The binder covers a patch of an archaeal ferredoxin where cysteine-bearing loops meet short helices, a surface that mixes nonpolar side chains, exposed backbone and acidic groups. The binder is an antibody Fv, with residues marked heavy or light and numbered sequentially along each chain. All structures and binding effects here are predicted from computer-built interfaces, not measured.

Target: MKVLINRENCIGCGVCEALCPEVFEIDEDGFSKVKEPYRKGGPERGEVGEHLKGCVEEASSSCPVSVITVED

Starting design: VH: EVQLQQSGPGLVKPSQTLSLTCAISGDSISKIVVHWNWIRQSPSRGLEWLGRTYYGPSWRNDYAVSVKSRITINPDTSKNQFSLQLNSVTPEDTAVYYCARQTFLSPLGGKGVIVAVWGQGTMVTVSS VL: QAVVTQPASVSGSPGQSITISCTGTSSEFGSDNVISWYQQHPGKAPKLIIYEASKRPSGISYRFSGSKSGNTASLTISGLQAEDEANYYCSSYRRHLSFGGGTKVTVL

Each round mutates the template, meaning the best design so far, and is compared with it.

Round 1. Predict the consequence of heavy P57M + heavy R60W + light Y93D for target engagement.

Result: Far weaker predicted engagement. In the template's CDR-H2, P57 rests on target E17 and P21, while R60 forms a salt bridge with E17. Y93, in CDR-L3, lies against target I11 and C13. The variant cannot be placed reliably. Losing a charge pair and putting an acid beside nonpolar residues could both hurt, but their effects cannot be separated.

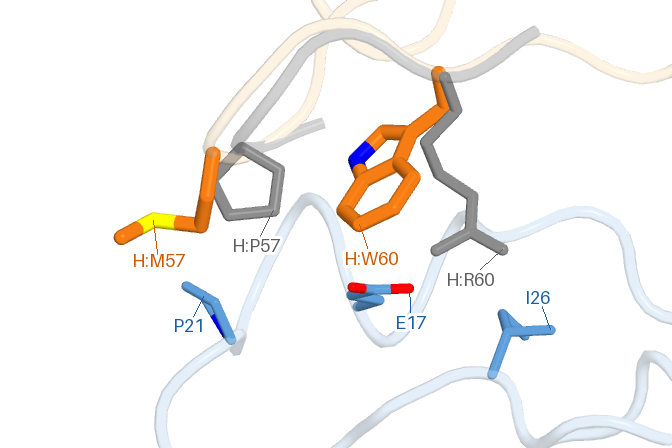
Heavy R60W and P57M laid onto the earlier pose near target E17, P21 and I26, with old side chains gray, new ones orange and target residues blue. Here and below, any dashes link polar atoms that lie close in one sampled model; the discussion ignores those that don't recur across predictions.

Round 2. Does the heavy V33A variant hold on to the target more tightly?

Result: Seemingly not; its predicted grip stays similar. In CDR-H1, valine contacts target V15 and L19, whereas the smaller alanine only grazes V15. This nonpolar contact appears to contribute little. The template stays.

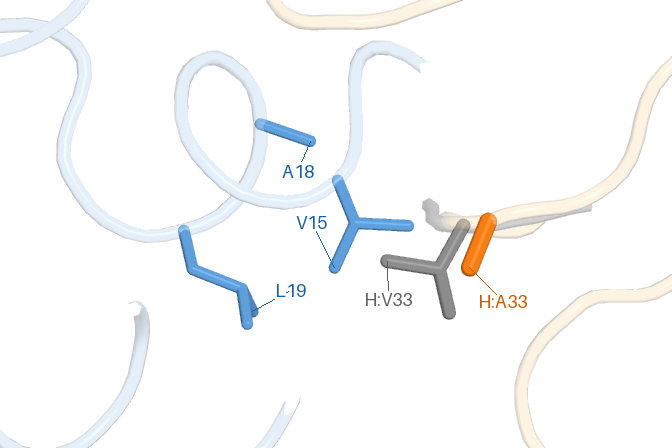
Heavy V33A beside target V15, A18 and L19.

Round 3. Determine whether binding rises after heavy H35D.

Result: No, predicted binding stays about flat. This CDR-H1 histidine sits against target C13 and hydrogen-bonds to its backbone. Aspartate makes no lasting contact, so the histidine looks dispensable, though the template keeps it.

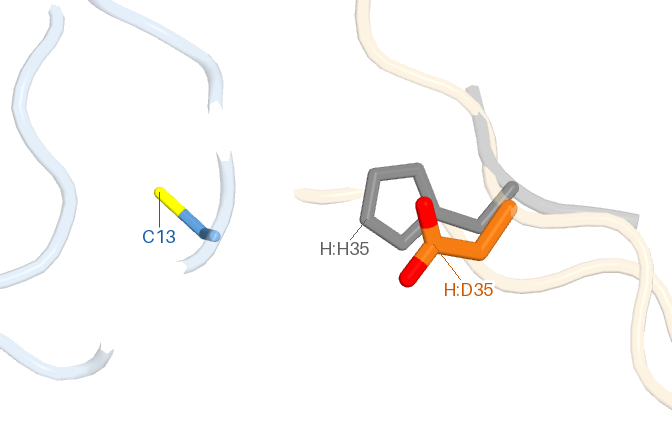
Heavy H35D beside target C13.

Round 4. What do heavy V33I + light R95Y mean for target engagement?

Result: Much weaker predicted engagement. Heavy V33 normally touches target V15 and L19. Light R95, in CDR-L3, pairs backbone to backbone with target I11, hydrogen-bonds to the D29 backbone and leans on F31. No dependable pose emerges, and either bulkier replacement could be responsible.

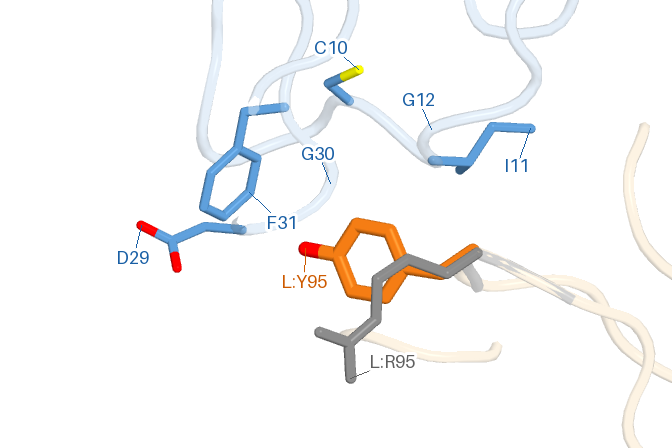
Light R95Y near target I11, D29, G30 and F31.

Round 5. Does the light S31L + light N33L variant hold the target more tightly?

Result: Seemingly not; its modelled grip loosens greatly. In CDR-L1, S31 brushes target V65 and N33 hydrogen-bonds to the backbone of target P64. A leucine side chain cannot make that bond, which may be why the variant finds no convincing placement.

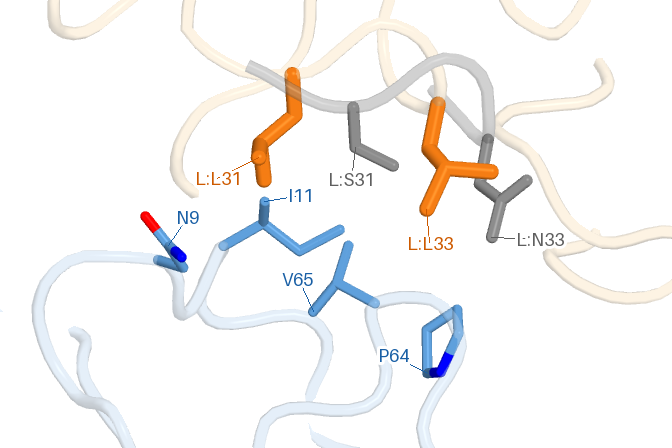
Light S31L and N33L near target N9, I11, P64 and V65.

Round 6. Does binding rise after heavy P57I + light Y93I?

Result: No, computed binding stays roughly level. The pose shifts: heavy I57 meets target E25 instead of E17 and P21, and light I93 loses tyrosine's contacts with target I11 and C13. Heavy R60 trades its E17 salt bridge for hydrogen bonds to the target backbone at I26 and D27, while heavy H35 moves its bond from target C13 to G12. The new contacts may offset the losses. The template is unchanged.

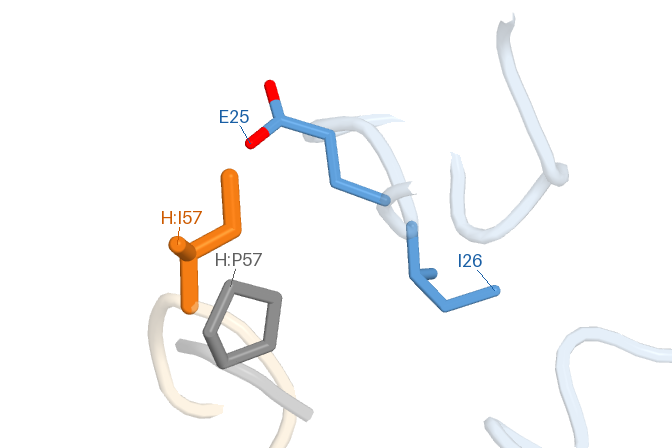
Heavy P57I near target E25 and I26, with the old binder laid onto the new pose.

Round 7. Predict the consequence of heavy G56R + light N33L for target engagement.

Result: Far weaker predicted engagement. Heavy G56, in CDR-H2, just reaches target E17 and A18, and arginine may not fit there. Light N33L again removes the amide that bonds to the target's P64 backbone. As in round 5, the pose is uncertain, casting suspicion on the shared mutation without isolating it.

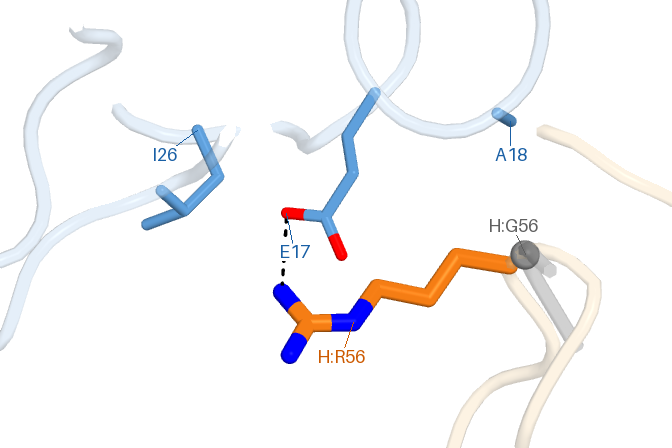
Heavy G56R near target E17, A18 and I26.

Round 8. Does the heavy Y54R variant hold on more tightly?

Result: Seemingly yes; its predicted grip tightens. The CDR-H2 tyrosine only skims target G14, but arginine forms a salt bridge with target E17, joining heavy R60. Heavy P57 loses its contact with E17. A long, positive side chain apparently suits this acidic spot, and the variant becomes the template.

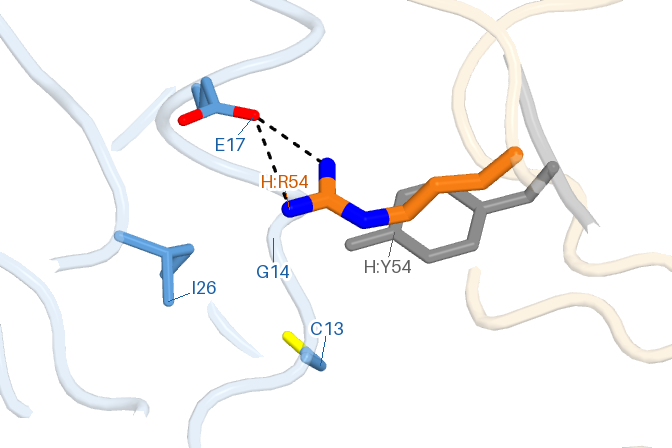
Heavy Y54R near target C13, G14, E17 and I26.

Round 9. Determine whether binding rises after light R95Y alone.

Result: No, predicted binding falls sharply. Tyrosine keeps the backbone pairing with target I11 and the packing on G30 and F31, and adds packing on I11. Neighboring light R94 leaves target F31 and bonds to the E8 backbone. These contacts do not explain so large a drop; losing positive charge near an acidic target may matter. This mutation could also account for round 4.

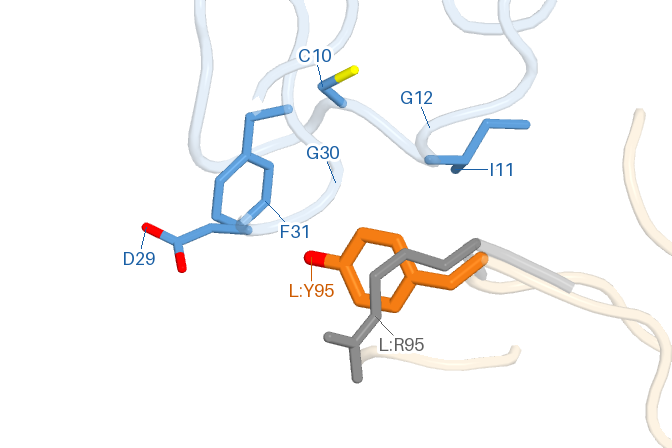
Light R95Y near target I11, D29, G30 and F31.

Round 10. What does heavy G112A do to target engagement?

Result: Weaker predicted engagement. This CDR-H3 glycine lightly touches target P64, and alanine has no persistent contact. So small a change explains little, though the loop may need glycine's backbone freedom.

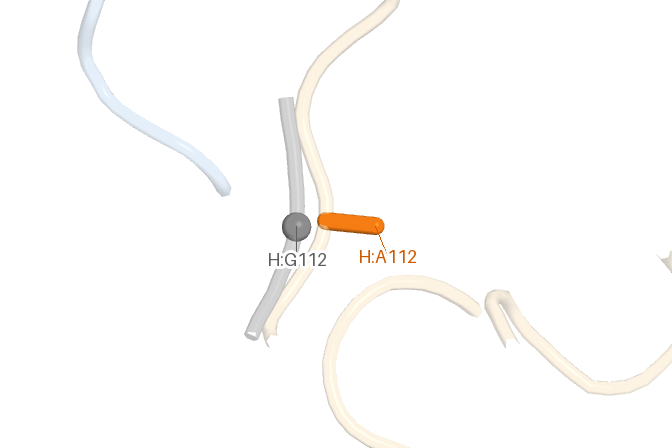
Heavy G112A, with no target residue close enough to be drawn.

Round 11. Does the heavy L105W + light V34I + light R94H variant grip more tightly?

Result: Seemingly not; its modelled grip loosens. In CDR-H3, tryptophan loses leucine's faint contact with target S62. In CDR-L1, isoleucine covers target I11 as valine does. In CDR-L3, histidine stays on target F31 but lacks arginine's hydrogen bond to the C10 backbone. Heavy K111 also loses target S62 and S66, and light R95 loses target G30, so no single cause stands out.

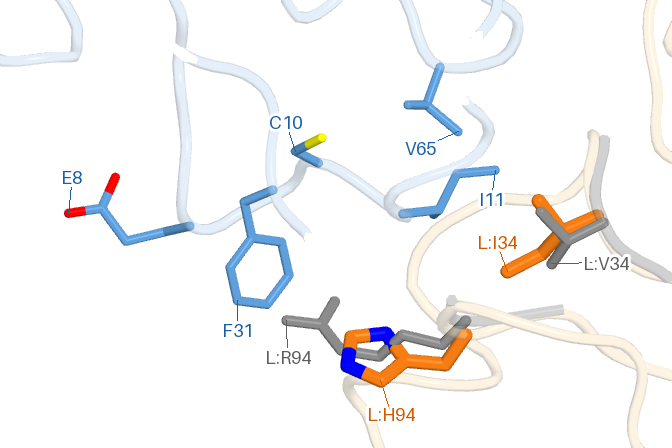
Light R94H and V34I near target C10, I11, F31 and V65.

Round 12. Does binding rise after light S31N + light N33Y?

Result: No, predicted binding falls. N31 sits more fully on target V65 than serine does, and Y33 lies across target P64 and V65, but the hydrogen bond to the P64 backbone is gone. Extra packing seems a poor substitute for that polar contact.

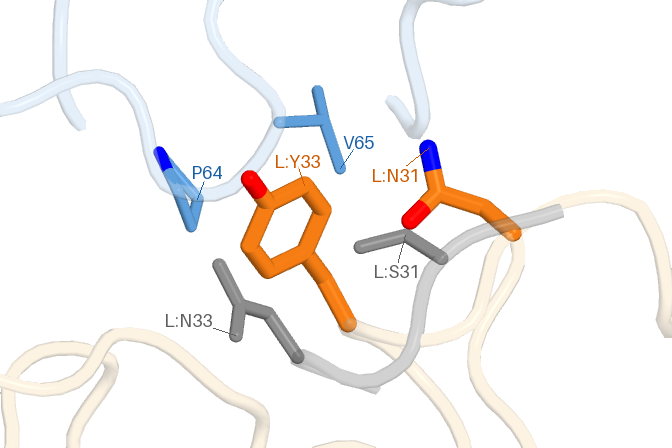
Light N33Y and S31N beside target P64 and V65.

Round 13. Predict the consequence of light R94Y for target engagement.

Result: Weaker predicted engagement. Tyrosine keeps the contact with target F31 and adds I11, but gives up the C10 backbone bond, and light R95 slips off target G30. Histidine brings the same losses in round 11, suggesting that arginine's reach or charge serves better here than a ring.

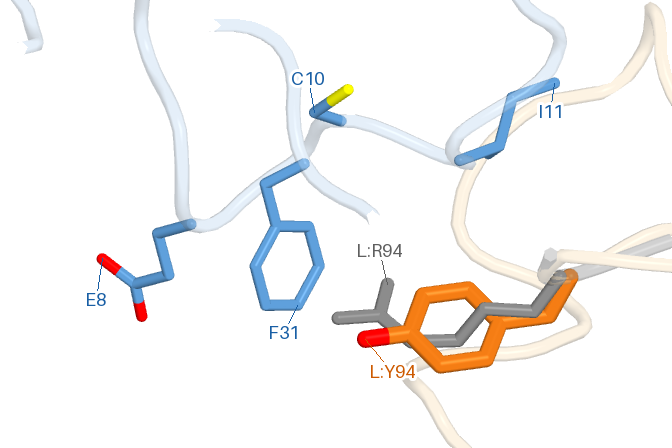
Light R94Y near target E8, C10, I11 and F31.

Round 14. Does the heavy V33G + heavy F104L + light R95S variant hold on more tightly?

Result: Seemingly not; its computed grip loosens. Heavy G33 loses target V15 and L19. In CDR-H3, F104 spans target C13, V15 and P64, whereas leucine reaches only C13. Light S95 retains the backbone pairing with target I11 but loses G30 and F31, and heavy K111 leaves target S62. Smaller side chains thin the interface in several places, plausibly sharing the cost.

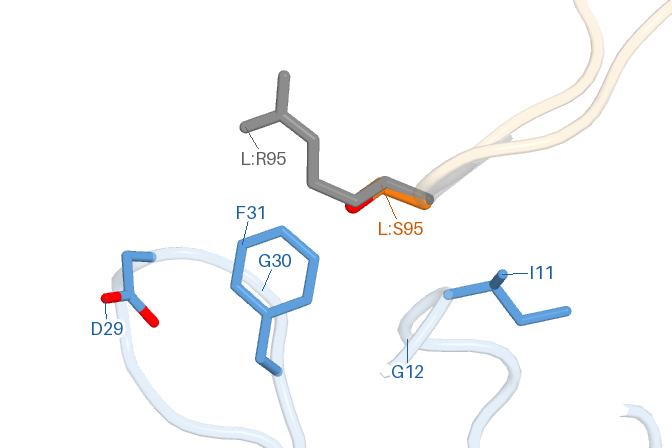
Light R95S near target I11, D29, G30 and F31.

Round 15. Determine whether binding rises after heavy A116D + light G30R.

Result: Yes, predicted binding rises. Heavy position 116, in CDR-H3, makes no lasting target contact before or after. In CDR-L1, arginine replaces an unengaged glycine and lies along target E8 and N9, forming a salt bridge with E8 and a hydrogen bond with N9. That is the likelier source of the gain, although neither mutation is tested alone. Light R94 loses its bond to target C10, so that bond seems expendable. Both mutations enter the template.

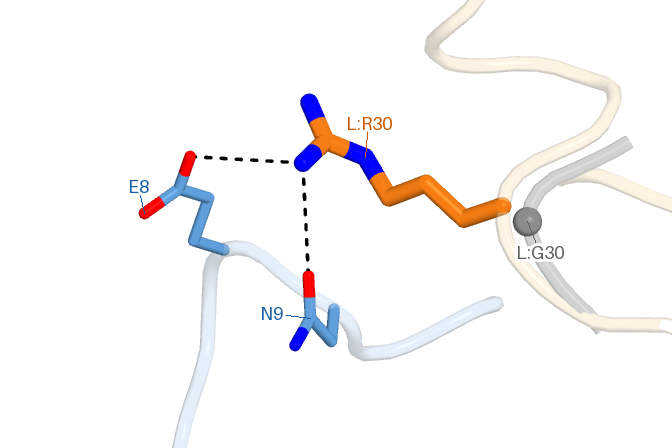
Light G30R beside target E8 and N9.

Round 16. What do heavy P107K + heavy K111G + light S31N mean for target engagement?

Result: Stronger predicted engagement. In CDR-H3, K107 grazes target S61, C63 and S66, where proline has no steady contact. G111 merely brushes target P64, surrendering lysine's packing on S62 and P64 and its bonds to the S61 and C63 backbone. Light N31 improves on serine's faint touch of target V65 and bonds to the N9 backbone, while light R30 loses its N9 hydrogen bond.

Elsewhere, heavy S106 settles on target S62, and heavy I32 gains target A18 and L19 as heavy V33 releases V15 and L19. Credit cannot be divided, but S31N's presence here points toward N33Y as the liability in round 12. All three mutations join the template.

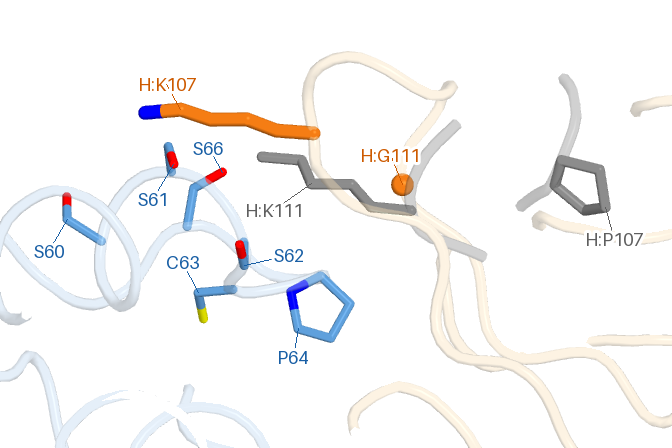
Heavy K111G and P107K near target S61, S62, C63, P64 and S66.

Round 17. Does the heavy R54Y + light R95G variant hold the target more tightly?

Result: Seemingly not; its predicted grip loosens greatly. Heavy Y54 forfeits the salt bridge with target E17 and only skims C13 and G14. Light G95 keeps the backbone pairing with target I11 but loses D29, G30 and F31. Heavy V33 regains target V15, while heavy I32 loses A18. Rounds 8 and 9 suggest that both missing arginines matter.

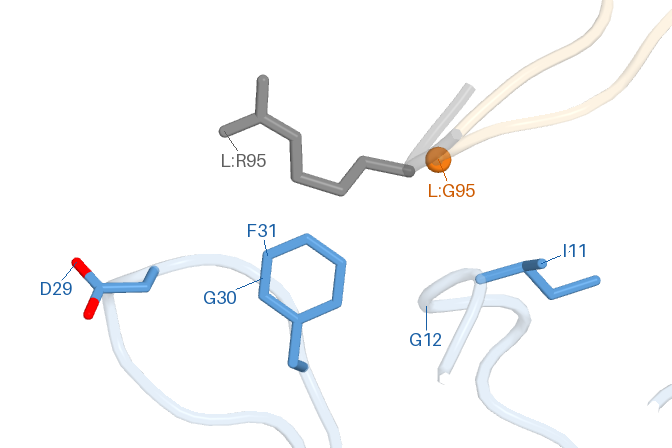
Light R95G near target I11, D29, G30 and F31.

Round 18. Does binding rise after heavy I32Y + heavy K107Y + light R30H?

Result: No, predicted binding stays about flat. In CDR-H1, Y32 covers target A18 and L19 as isoleucine does, while heavy Y107 drops lysine's faint contacts. Light H30 loses target E8, salt bridge included, but stays against N9 and hydrogen-bonds to it. Light N31 loses its bond to the N9 backbone, and heavy S106 gains one to the target's C63 backbone. These exchanges may cancel out, so the E8 salt bridge appears replaceable. The template stays.

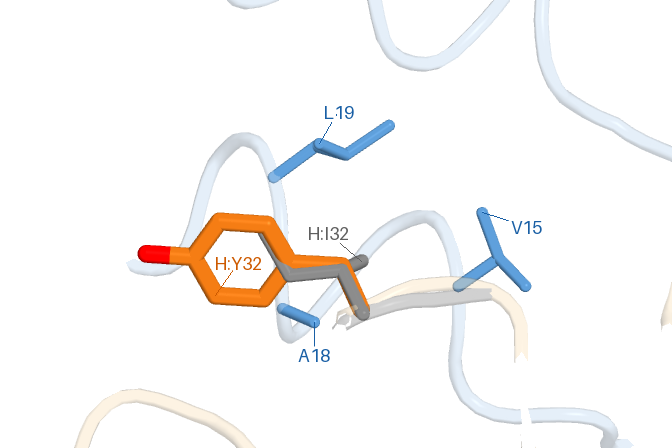
Heavy I32Y near target V15, A18 and L19.

The best design overall is the round 16 template, carrying heavy Y54R + P107K + K111G + A116D and light G30R + S31N. Its interface is modelled with confidence, and its predicted binding is far better than that of the starting design.

Final design: VH: EVQLQQSGPGLVKPSQTLSLTCAISGDSISKIVVHWNWIRQSPSRGLEWLGRTRYGPSWRNDYAVSVKSRITINPDTSKNQFSLQLNSVTPEDTAVYYCARQTFLSKLGGGGVIVDVWGQGTMVTVSS VL: QAVVTQPASVSGSPGQSITISCTGTSSEFRNDNVISWYQQHPGKAPKLIIYEASKRPSGISYRFSGSKSGNTASLTISGLQAEDEANYYCSSYRRHLSFGGGTKVTVL

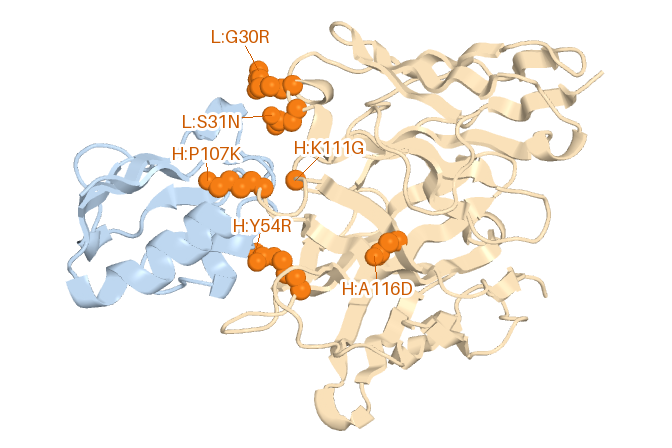
The final complex, with the target pale blue, the binder pale orange and side chains that differ from the start as orange spheres.

For this target, the predictions favor positive side chains around an acidic rim. Arginine at heavy 54, joining heavy R60 at target E17, is the clearest gain. Arginines at light 94 and 95 suit the surface around target F31, and light 30 benefits, it seems, from a polar side chain that reaches target E8 or N9.

They also favor asparagine at light 33 for the target's P64 backbone and glycine at heavy 112. The best design has asparagine at light 31 and covers the nonpolar center with heavy F104 on target C13, V15 and P64, and light V34 and Y93 on target I11, although these choices are never tested singly. Heavy 33 and 35 tolerate alanine and aspartate, respectively.

The changes to avoid are replacing light R95, putting a ring at light 94 and trading light N33's amide for greasy bulk. On this surface, the predictions repeatedly prefer a well-placed charge or hydrogen bond to added packing.